The target is a chalcone isomerase family protein from Pseudoalteromonas, possibly a single domain of it.

Target sequence: MTYLFWDVYDASLYAPQGVYSQDQPFVLALRYLRELDGKEIAKRSLKEIEKQGITNSSQGERWLAEMEKIFPNVSKGTMLFGVRTPEGTTQFYQDKKLIGEVKDSEFTTRFFNIWLGEKTSEPAMRTELLGLK

The binder is an antibody Fv, with each chain numbered sequentially.

Starting sequence: VH: DVQLQESGPSLVKPSQTLSLTCSVTGDSITNYFWSWIRKFPGNRLEYMGYVVFDGLSIYNPSLKSRISITRDTSKNQYYLDLNSVTTEDTATYYCANGNLVYWGQGTLVTVSA VL: DIVLTQSPATLSVTPGNSVSLSCRASQSVDVQLHWYQQKSHESPRLLIKFISTLESGIPSRFSGSGSGTDFTLSINSVETEDFGMYFCQQDYEFPDTFGGGTKLEIK

Structure prediction before any mutation:
Amino acid sequence: MTYLFWDVYDASLYAPQGVYSQDQPFVLALRYLRELDGKEIAKRSLKEIEKQGITNSSQGERWLAEMEKIFPNVSKGTMLFGVRTPEGTTQFYQDKKLIGEVKDSEFTTRFFNIWLGEKTSEPAMRTELLGLK
Amino acid sequence: DVQLQESGPSLVKPSQTLSLTCSVTGDSITNYFWSWIRKFPGNRLEYMGYVVFDGLSIYNPSLKSRISITRDTSKNQYYLDLNSVTTEDTATYYCANGNLVYWGQGTLVTVSA
Amino acid sequence: DIVLTQSPATLSVTPGNSVSLSCRASQSVDVQLHWYQQKSHESPRLLIKFISTLESGIPSRFSGSGSGTDFTLSINSVETEDFGMYFCQQDYEFPDTFGGGTKLEIK
Repeated sequence: MTYLFWDVYDASLYAPQGVYSQDQPFVLALRYLRELDGKEIAKRSLKEIEKQGITNSSQGERWLAEMEKIFPNVSKGTMLFGVRTPEGTTQFYQDKKLIGEVKDSEFTTRFFNIWLGEKTSEPAMRTELLGLK
Repeated sequence: DVQLQESGPSLVKPSQTLSLTCSVTGDSITNYFWSWIRKFPGNRLEYMGYVVFDGLSIYNPSLKSRISITRDTSKNQYYLDLNSVTTEDTATYYCANGNLVYWGQGTLVTVSA
Repeated sequence: DIVLTQSPATLSVTPGNSVSLSCRASQSVDVQLHWYQQKSHESPRLLIKFISTLESGIPSRFSGSGSGTDFTLSINSVETEDFGMYFCQQDYEFPDTFGGGTKLEIK
């Protein structure tokens, strides 16, 4: 799975004054490099969330259903933006237009930790996104 | 559908702050990122930055700390503030949505003593 | 910043003839190359997104092609309404940048 992130999209992180904090707003921008179904993106996202720790079955089902409702099918060049709001929710934008929101602070933490958490499947990408070199 | 209208002064003195308003109709401001673009004499376009919500705006590094883009959801408006202007900031200023599909008509701002 | 270089700067054409406008990027912009038209005293208007996809309502005489760093906007059988400025734009890497423009004018 190491090549999945790098082979699927280019990622960029934007934070106020260039300083990432889990408790502050930020934008994660993904430019897709290939076609993927929105439902496949949602399933992979839940799988990556579950790699971080225990997710009970009802919580996982709710998060999957919300992501499947929101996530579009993507093609080469599609931009998906994940936005951590000041309220600690996750807003999703396609091409800078709002397509949905998950109002769940635990989802928000776990979702962005797919890329930004210490348990990420792609530690090299995390290092680049956070500017830790 | 979505319509944008710039408003603000057409003349600003050097060292002052240029302040513009973009009024959005036909959709909620919460449904998009919102941008400012300017066109200099000689037809050079510069992307200035965009706002997502209060506290999160992304700016062209060429404008450094001079720029602020903010929004007001209750008025369905967003704003440009450009500090410490010089005559080199003379341009036509456009508001646009984040993917640059909907544009305002543009407003010429001249920076002159 | 990614520099977009458009050529020619001015292109004179008789209506009915076809033209091609060039945009060259200083590095690959993948598929993130878009074309805008701006007529006198008007706002820019999106013509083509992602190299070759026509925006809704744009006449089929407009087409786009290219890849990576070299891109072309083609207009088959130019009509009098087509005269004006044409800009390419990339949103591959922030900040977005625009080409210097090509002025299409009547010969």

The target site combines strand residues, including Tyr14, Val27, Arg31, Gly77, Phe81, Val83 and Tyr93, with loop residues such as Pro25, Lys76, Pro86 and Lys96. All structures and binding outcomes here are computed predictions, not measurements. Each candidate is compared with the parent sequence, the best design so far.

## Candidate 1

How do tyrosine in place of heavy-chain Leu56 and arginine in place of light-chain Tyr92 alter recognition of the target?

Result: Predicted recognition worsens greatly. Leu56, in CDR-H2, lies against target Pro16, Pro25, Phe26 and Val27, while Tyr92, in CDR-L3, hydrogen-bonds with target Arg31. The binder shifts pose and loses these contacts. Extra bulk at 56 or repulsion between arginines could be responsible.

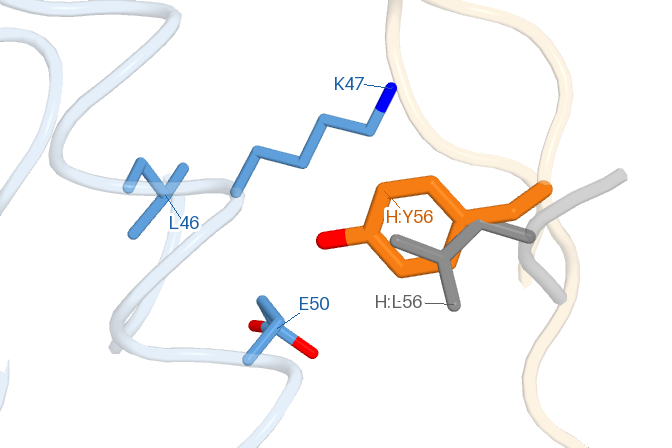
Tyrosine in place of heavy-chain Leu56 near target Leu46, Lys47 and Glu50, with the old binder overlaid on the new pose (old side chain gray, new orange, target blue). Here and below, any dashes link polar atoms that lie close in one sampled model; the discussion ignores those that don't recur across predictions.

## Candidate 2

Do valine in place of heavy-chain Phe53 and asparagine in place of heavy-chain Gly98 push affinity up or down?

Result: Far down, by prediction. Val53 keeps target Val83 and Pro86 but loses Pro25. Asn98, in CDR-H3, presses on target Lys96, which loses contacts with heavy-chain Phe33 and Tyr50, suggesting crowding.

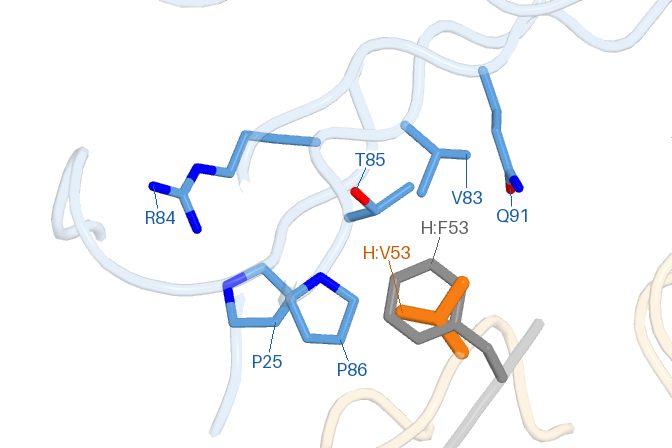
Valine in place of heavy-chain Phe53, with target Pro25, Val83 and Pro86.

## Candidate 3

With tryptophan in place of heavy-chain Leu56 and arginine in place of heavy-chain Asn99, is the binder stronger, weaker or unchanged?

Result: Weaker, as modelled. The pose changes, and Trp56 leaves leucine's hydrophobic patch. Arg99 trades a hydrogen bond to the target Asp95 backbone for a salt bridge with target Glu61, which apparently does not compensate.

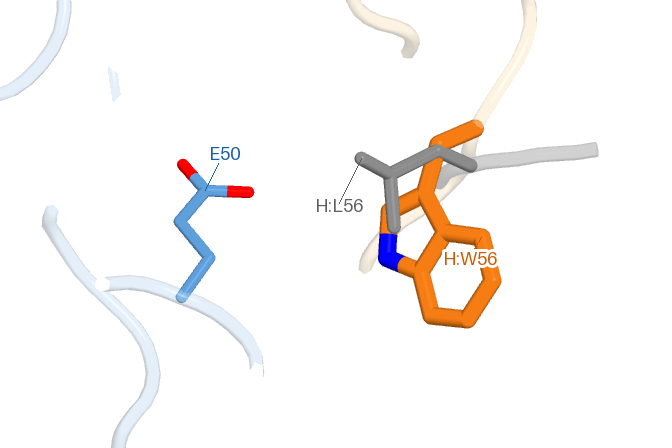
Tryptophan in place of heavy-chain Leu56 near target Glu50, with the old binder overlaid on the new pose.

## Candidate 4

Do serine in place of heavy-chain Asn99 and asparagine in place of light-chain Asp30 hurt binding?

Result: Yes, predicted binding suffers badly. The shorter Ser99 loses the hydrogen bond to target Asp95, and neutral Asn30, in CDR-L1, cannot keep the salt bridge to target Lys76. Either loss may matter.

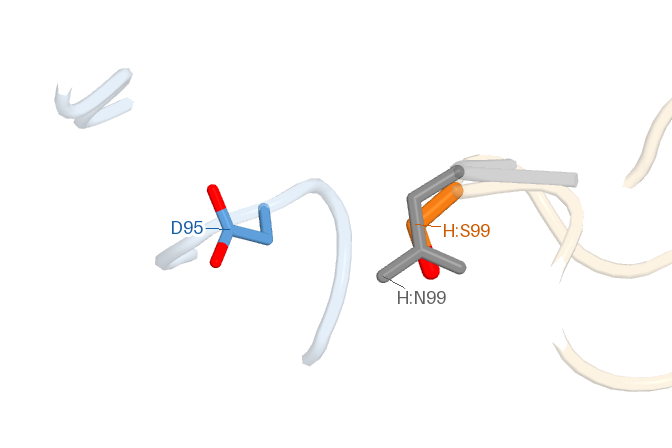
Serine in place of heavy-chain Asn99, with target Asp95.

## Candidate 5

What is the expected effect of asparagine in place of light-chain Gln32 and valine in place of light-chain Ile51?

Result: They are expected to enhance binding, and both enter the parent sequence. Gln32 rests against target Arg31 and Gly77; the shorter Asn32 gives up Arg31 but hydrogen-bonds to the Gly77 backbone. Position 51 makes no lasting target contact either way, though an indirect contribution remains possible.

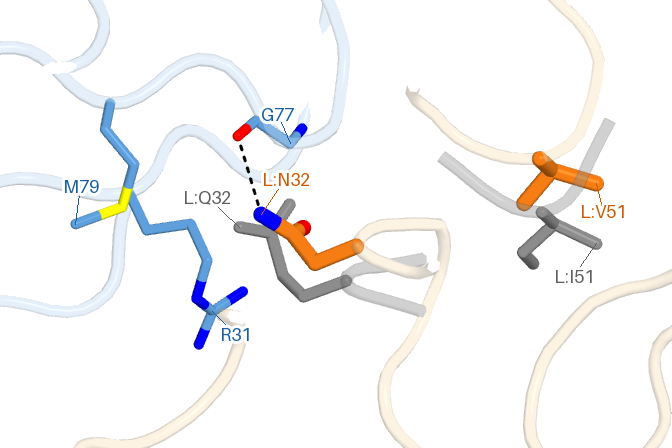
Asparagine in place of light-chain Gln32 and valine in place of light-chain Ile51, with target Arg31, Gly77 and Met79.

## Candidate 6

With tryptophan in place of light-chain Val31 and leucine in place of light-chain Asn32, does the candidate bind less well than the parent sequence?

Result: Yes, far less well in the model. Trp31 adds a hydrogen bond to the target Lys76 backbone, but light-chain Asp30 loses its salt bridge there, and nonpolar Leu32 cannot hydrogen-bond to target Gly77. Added bulk seems a poor exchange for those polar contacts.

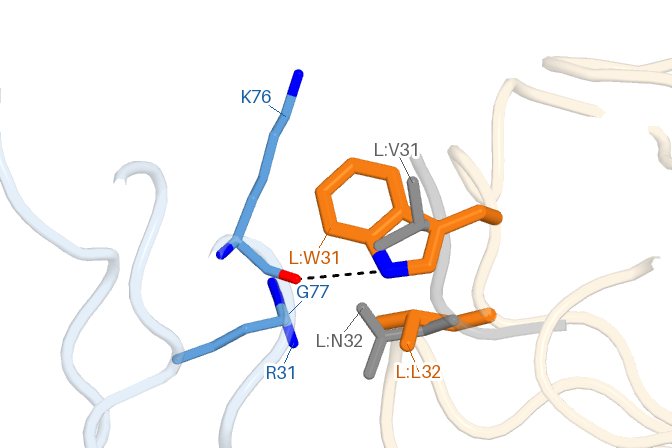
Tryptophan in place of light-chain Val31 and leucine in place of light-chain Asn32, with target Arg31, Lys76 and Gly77.

## Candidate 7

How do valine in place of heavy-chain Phe33 and histidine in place of light-chain Asn32 alter recognition?

Result: Predicted recognition worsens sharply. Phe33, in CDR-H1, spans target Phe81, Val83, Tyr93 and Lys96. Valine keeps the backbone hydrogen bond with Lys96 but no longer reaches Phe81 or Val83, probably leaving the patch underfilled. His32 also loses the hydrogen bond to target Gly77.

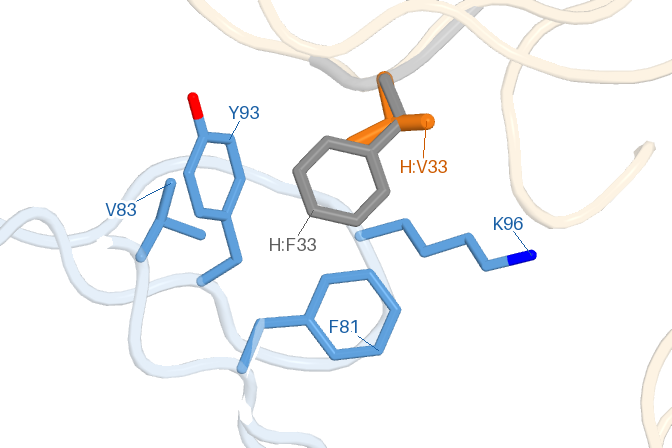
Valine in place of heavy-chain Phe33, with target Phe81, Val83, Tyr93 and Lys96.

## Candidate 8

Which way do isoleucine in place of heavy-chain Thr30 and alanine in place of heavy-chain Val52 move affinity?

Result: Steeply down, the model predicts. Thr30 only grazes the target and Ile30 has no stable contact, whereas Val52 sits against target Val27 and Val83. Alanine may be too small to hold that spot, and the binder adopts another pose.

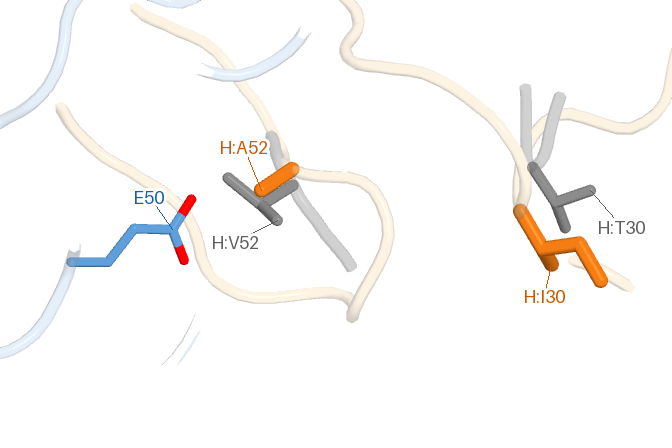
Alanine in place of heavy-chain Val52 and isoleucine in place of heavy-chain Thr30, with target Glu50 and the old binder overlaid on the new pose.

## Candidate 9

Do valine in place of heavy-chain Phe53 and asparagine in place of light-chain Asp91 make a stronger, weaker or unchanged binder?

Result: A stronger one, by prediction, and both edits join the parent sequence. Val53 again keeps target Val83 and Pro86 without Pro25. Asn91 removes a charge and brushes target Met79. These contacts do not explain the gain, but the outcome suggests Asn98 was the problem in candidate 2.

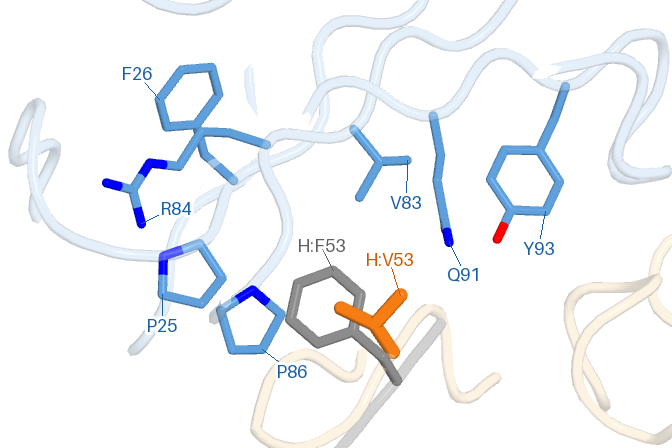
Valine in place of heavy-chain Phe53, with target Pro25, Val83, Pro86 and Tyr93.

## Candidate 10

Is binding harmed by isoleucine in place of heavy-chain Tyr32 and leucine in place of heavy-chain Phe33?

Result: Yes, severely, as computed. Ile32 loses tyrosine's contact with target Lys97. Leu33 retains target Tyr93 and the backbone hydrogen bond with Lys96, but misses Phe81 and Val83. Being hydrophobic seems insufficient without the rings' reach.

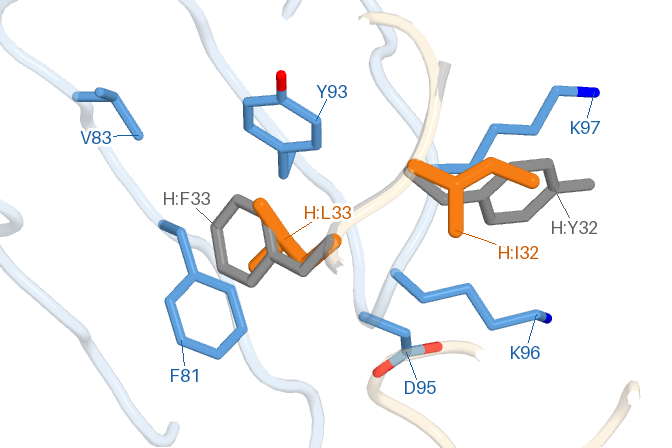
Leucine in place of heavy-chain Phe33 and isoleucine in place of heavy-chain Tyr32, with target Phe81, Val83, Tyr93 and Lys97.

## Candidate 11

What should we expect from histidine in place of heavy-chain Asp54 and isoleucine in place of heavy-chain Gly98?

Result: Binding is expected to diminish greatly. In the parent sequence, Asp54 skims target Pro86 and Gly98 skims target Lys96. The candidate has no reliable pose, so crowding by isoleucine is only a guess.

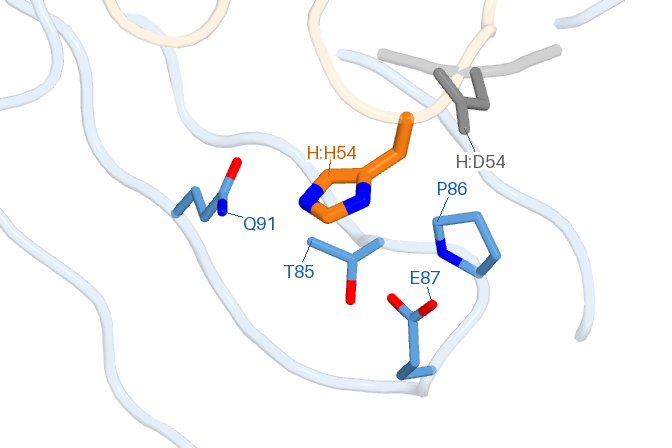
Histidine in place of heavy-chain Asp54, with target Thr85, Pro86 and Glu87.

## Candidate 12

Does a candidate with glutamate in place of heavy-chain Phe33 and alanine in place of light-chain Asp30 bind less well than the parent sequence?

Result: Yes, predicted binding is much poorer, with no trustworthy pose. Glutamate would bring a charge to the hydrophobic patch around target Phe81, and alanine cannot form a salt bridge with target Lys76.

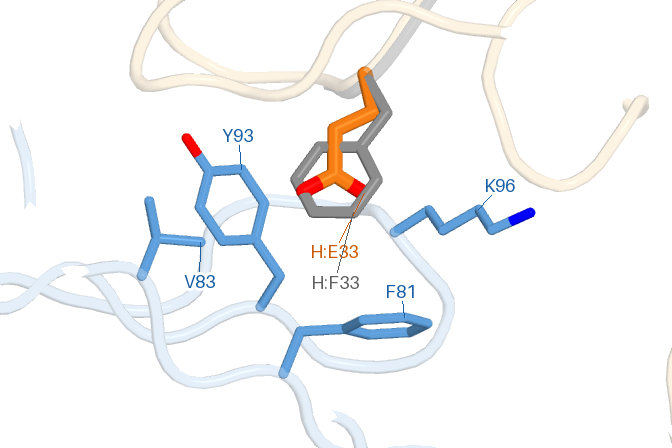
Glutamate in place of heavy-chain Phe33, overlaid on the earlier design's pose with target Phe81, Val83, Tyr93 and Lys96.

## Candidate 13

How does recognition respond to tyrosine in place of light-chain Asp30 and glutamine in place of light-chain Asn32?

Result: Predicted recognition is about the same, and the parent sequence stays. Tyr30 lies against target Leu33, Lys76 and Gly77, perhaps offsetting the lost salt bridge. Gln32 keeps the hydrogen bond to Gly77 and regains target Arg31, while light-chain Val31 leaves Lys76.

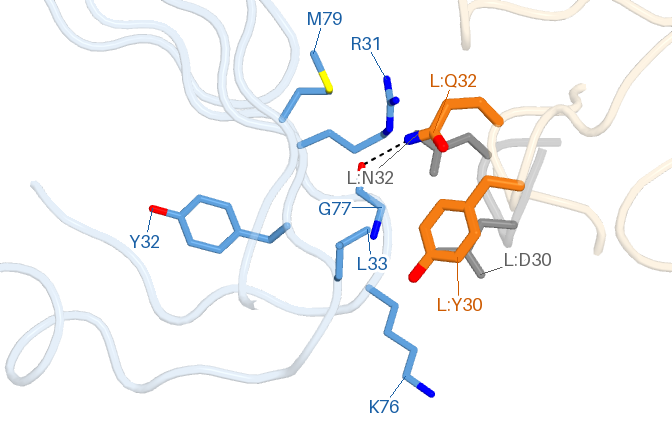
Tyrosine in place of light-chain Asp30 and glutamine in place of light-chain Asn32, with target Arg31, Leu33, Lys76 and Gly77.

## Candidate 14

Does affinity rise or fall with tryptophan in place of heavy-chain Gly98 and arginine in place of heavy-chain Asn99?

Result: Predicted affinity falls a long way, and no dependable pose emerges. In the parent sequence, both positions lightly touch target Lys96, and Asn99 now only grazes Asp95. Large side chains may simply not fit there.

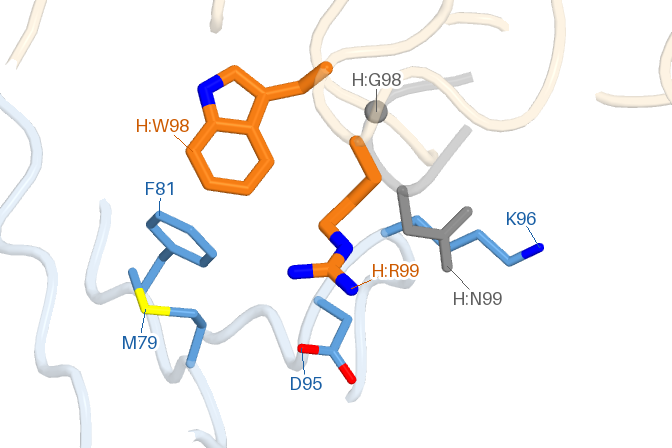
Arginine in place of heavy-chain Asn99 and tryptophan in place of heavy-chain Gly98, with target Phe81, Asp95 and Lys96.

## Candidate 15

Given phenylalanine in place of heavy-chain Val52 and valine in place of light-chain Phe94, is the binder stronger, weaker or unchanged?

Result: Much weaker, as modelled. Phe52 keeps target Val27 and gains Tyr14 and Phe81, but loses Val83. Heavy-chain Val53 and Leu56 lose target Pro86 and Pro25, respectively, suggesting that the ring displaces CDR-H2 despite new contacts elsewhere. Position 94 only brushes target Tyr14 either way.

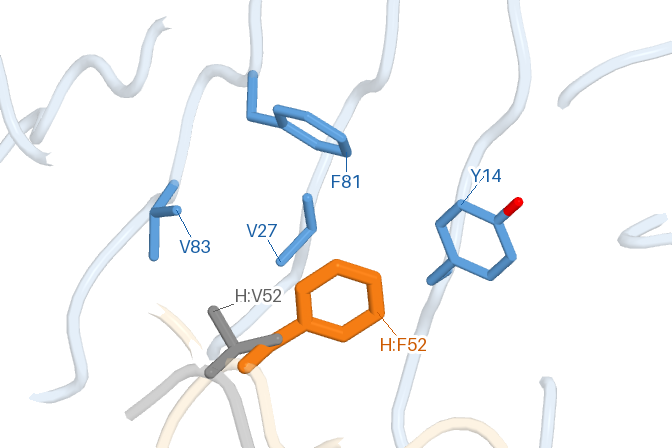
Phenylalanine in place of heavy-chain Val52, with target Tyr14, Val27, Phe81 and Val83.

## Candidate 16

Do tryptophan in place of heavy-chain Tyr32 and tyrosine in place of heavy-chain Leu56 hurt binding?

Result: Yes, greatly, by prediction, and the pose is uncertain. Tyr32 meets target Lys97, while Leu56 nestles among target Ala15, Pro16 and Pro25 to Val27. As in candidates 1 and 3, an aromatic ring at 56 may be too bulky, though Trp32 could contribute.

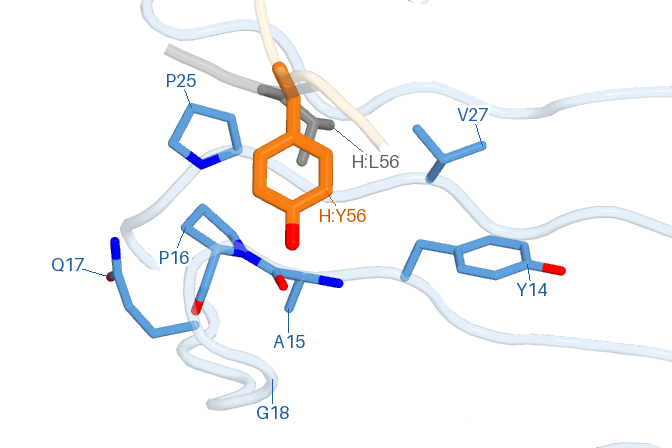
Tyrosine in place of heavy-chain Leu56, overlaid on the earlier design's pose with target Ala15, Pro16, Pro25 and Val27.

## Candidate 17

What effect is expected from glutamine in place of light-chain Asn32 and aspartate in place of light-chain Asn91?

Result: Essentially none is expected, and the parent sequence stays. Gln32 touches target Arg31 and Gly77 without the hydrogen bond, and Asp91 loses the faint contact with target Met79. Undoing both edits costs little, so neither looks essential to the earlier gains.

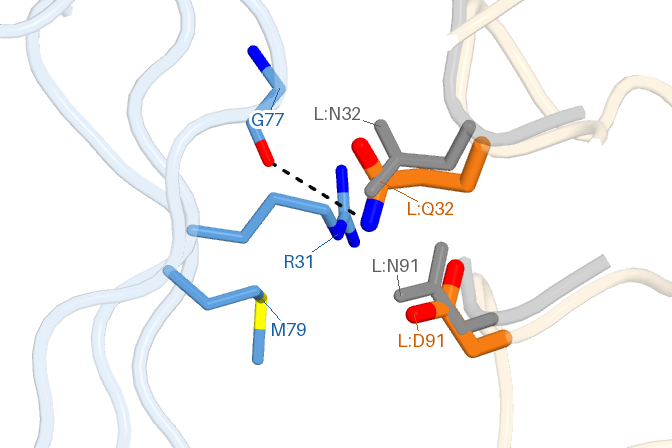
Glutamine in place of light-chain Asn32 and aspartate in place of light-chain Asn91, with target Arg31, Gly77 and Met79.

## What the target wants

Candidate 9 is the best overall, with a confidently modelled interface and far better predicted binding than the start. It carries heavy-chain Val53 and light-chain Asn32, Val51 and Asn91.

Final sequence: VH: DVQLQESGPSLVKPSQTLSLTCSVTGDSITNYFWSWIRKFPGNRLEYMGYVVVDGLSIYNPSLKSRISITRDTSKNQYYLDLNSVTTEDTATYYCANGNLVYWGQGTLVTVSA VL: DIVLTQSPATLSVTPGNSVSLSCRASQSVDVNLHWYQQKSHESPRLLIKFVSTLESGIPSRFSGSGSGTDFTLSINSVETEDFGMYFCQQNYEFPDTFGGGTKLEIK

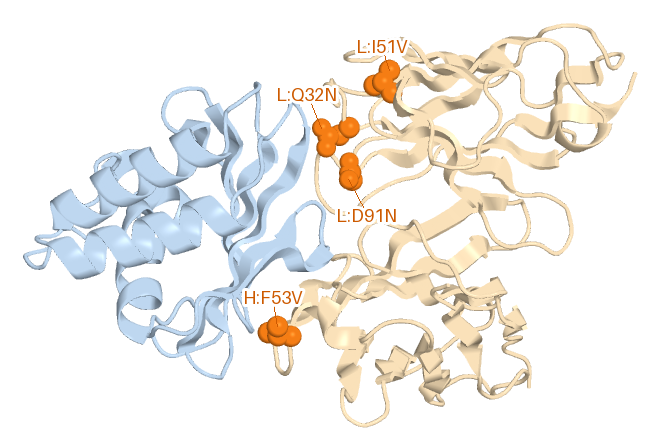
The whole final complex, with the target pale blue, the binder pale orange and side chains that differ from the start as orange spheres.

Because every edit comes paired, preferences at single positions are inferences. On the heavy chain, the predictions favor aromatic Phe33 across target Phe81, Val83 and Tyr93, and Tyr32 against target Lys97. They favor medium-sized aliphatic side chains at 52, 53 and 56 over the hydrophobic surface around target Pro25, Val27 and Val83. Backbone hydrogen bonds from heavy-chain Asn31 and Phe33 to target Leu98 and Lys96 persist in the final design.

On the light chain, they favor Tyr92 against target Arg31, asparagine or glutamine at 32 beside target Gly77, and aspartate at 30 to pair with target Lys76, with tyrosine a possible alternative.

The predictions argue against shrinking or charging heavy-chain Phe33, resizing Val52, putting a ring at 56 or giving Gly98 a side chain. New contacts appear to be worth little when they displace existing ones.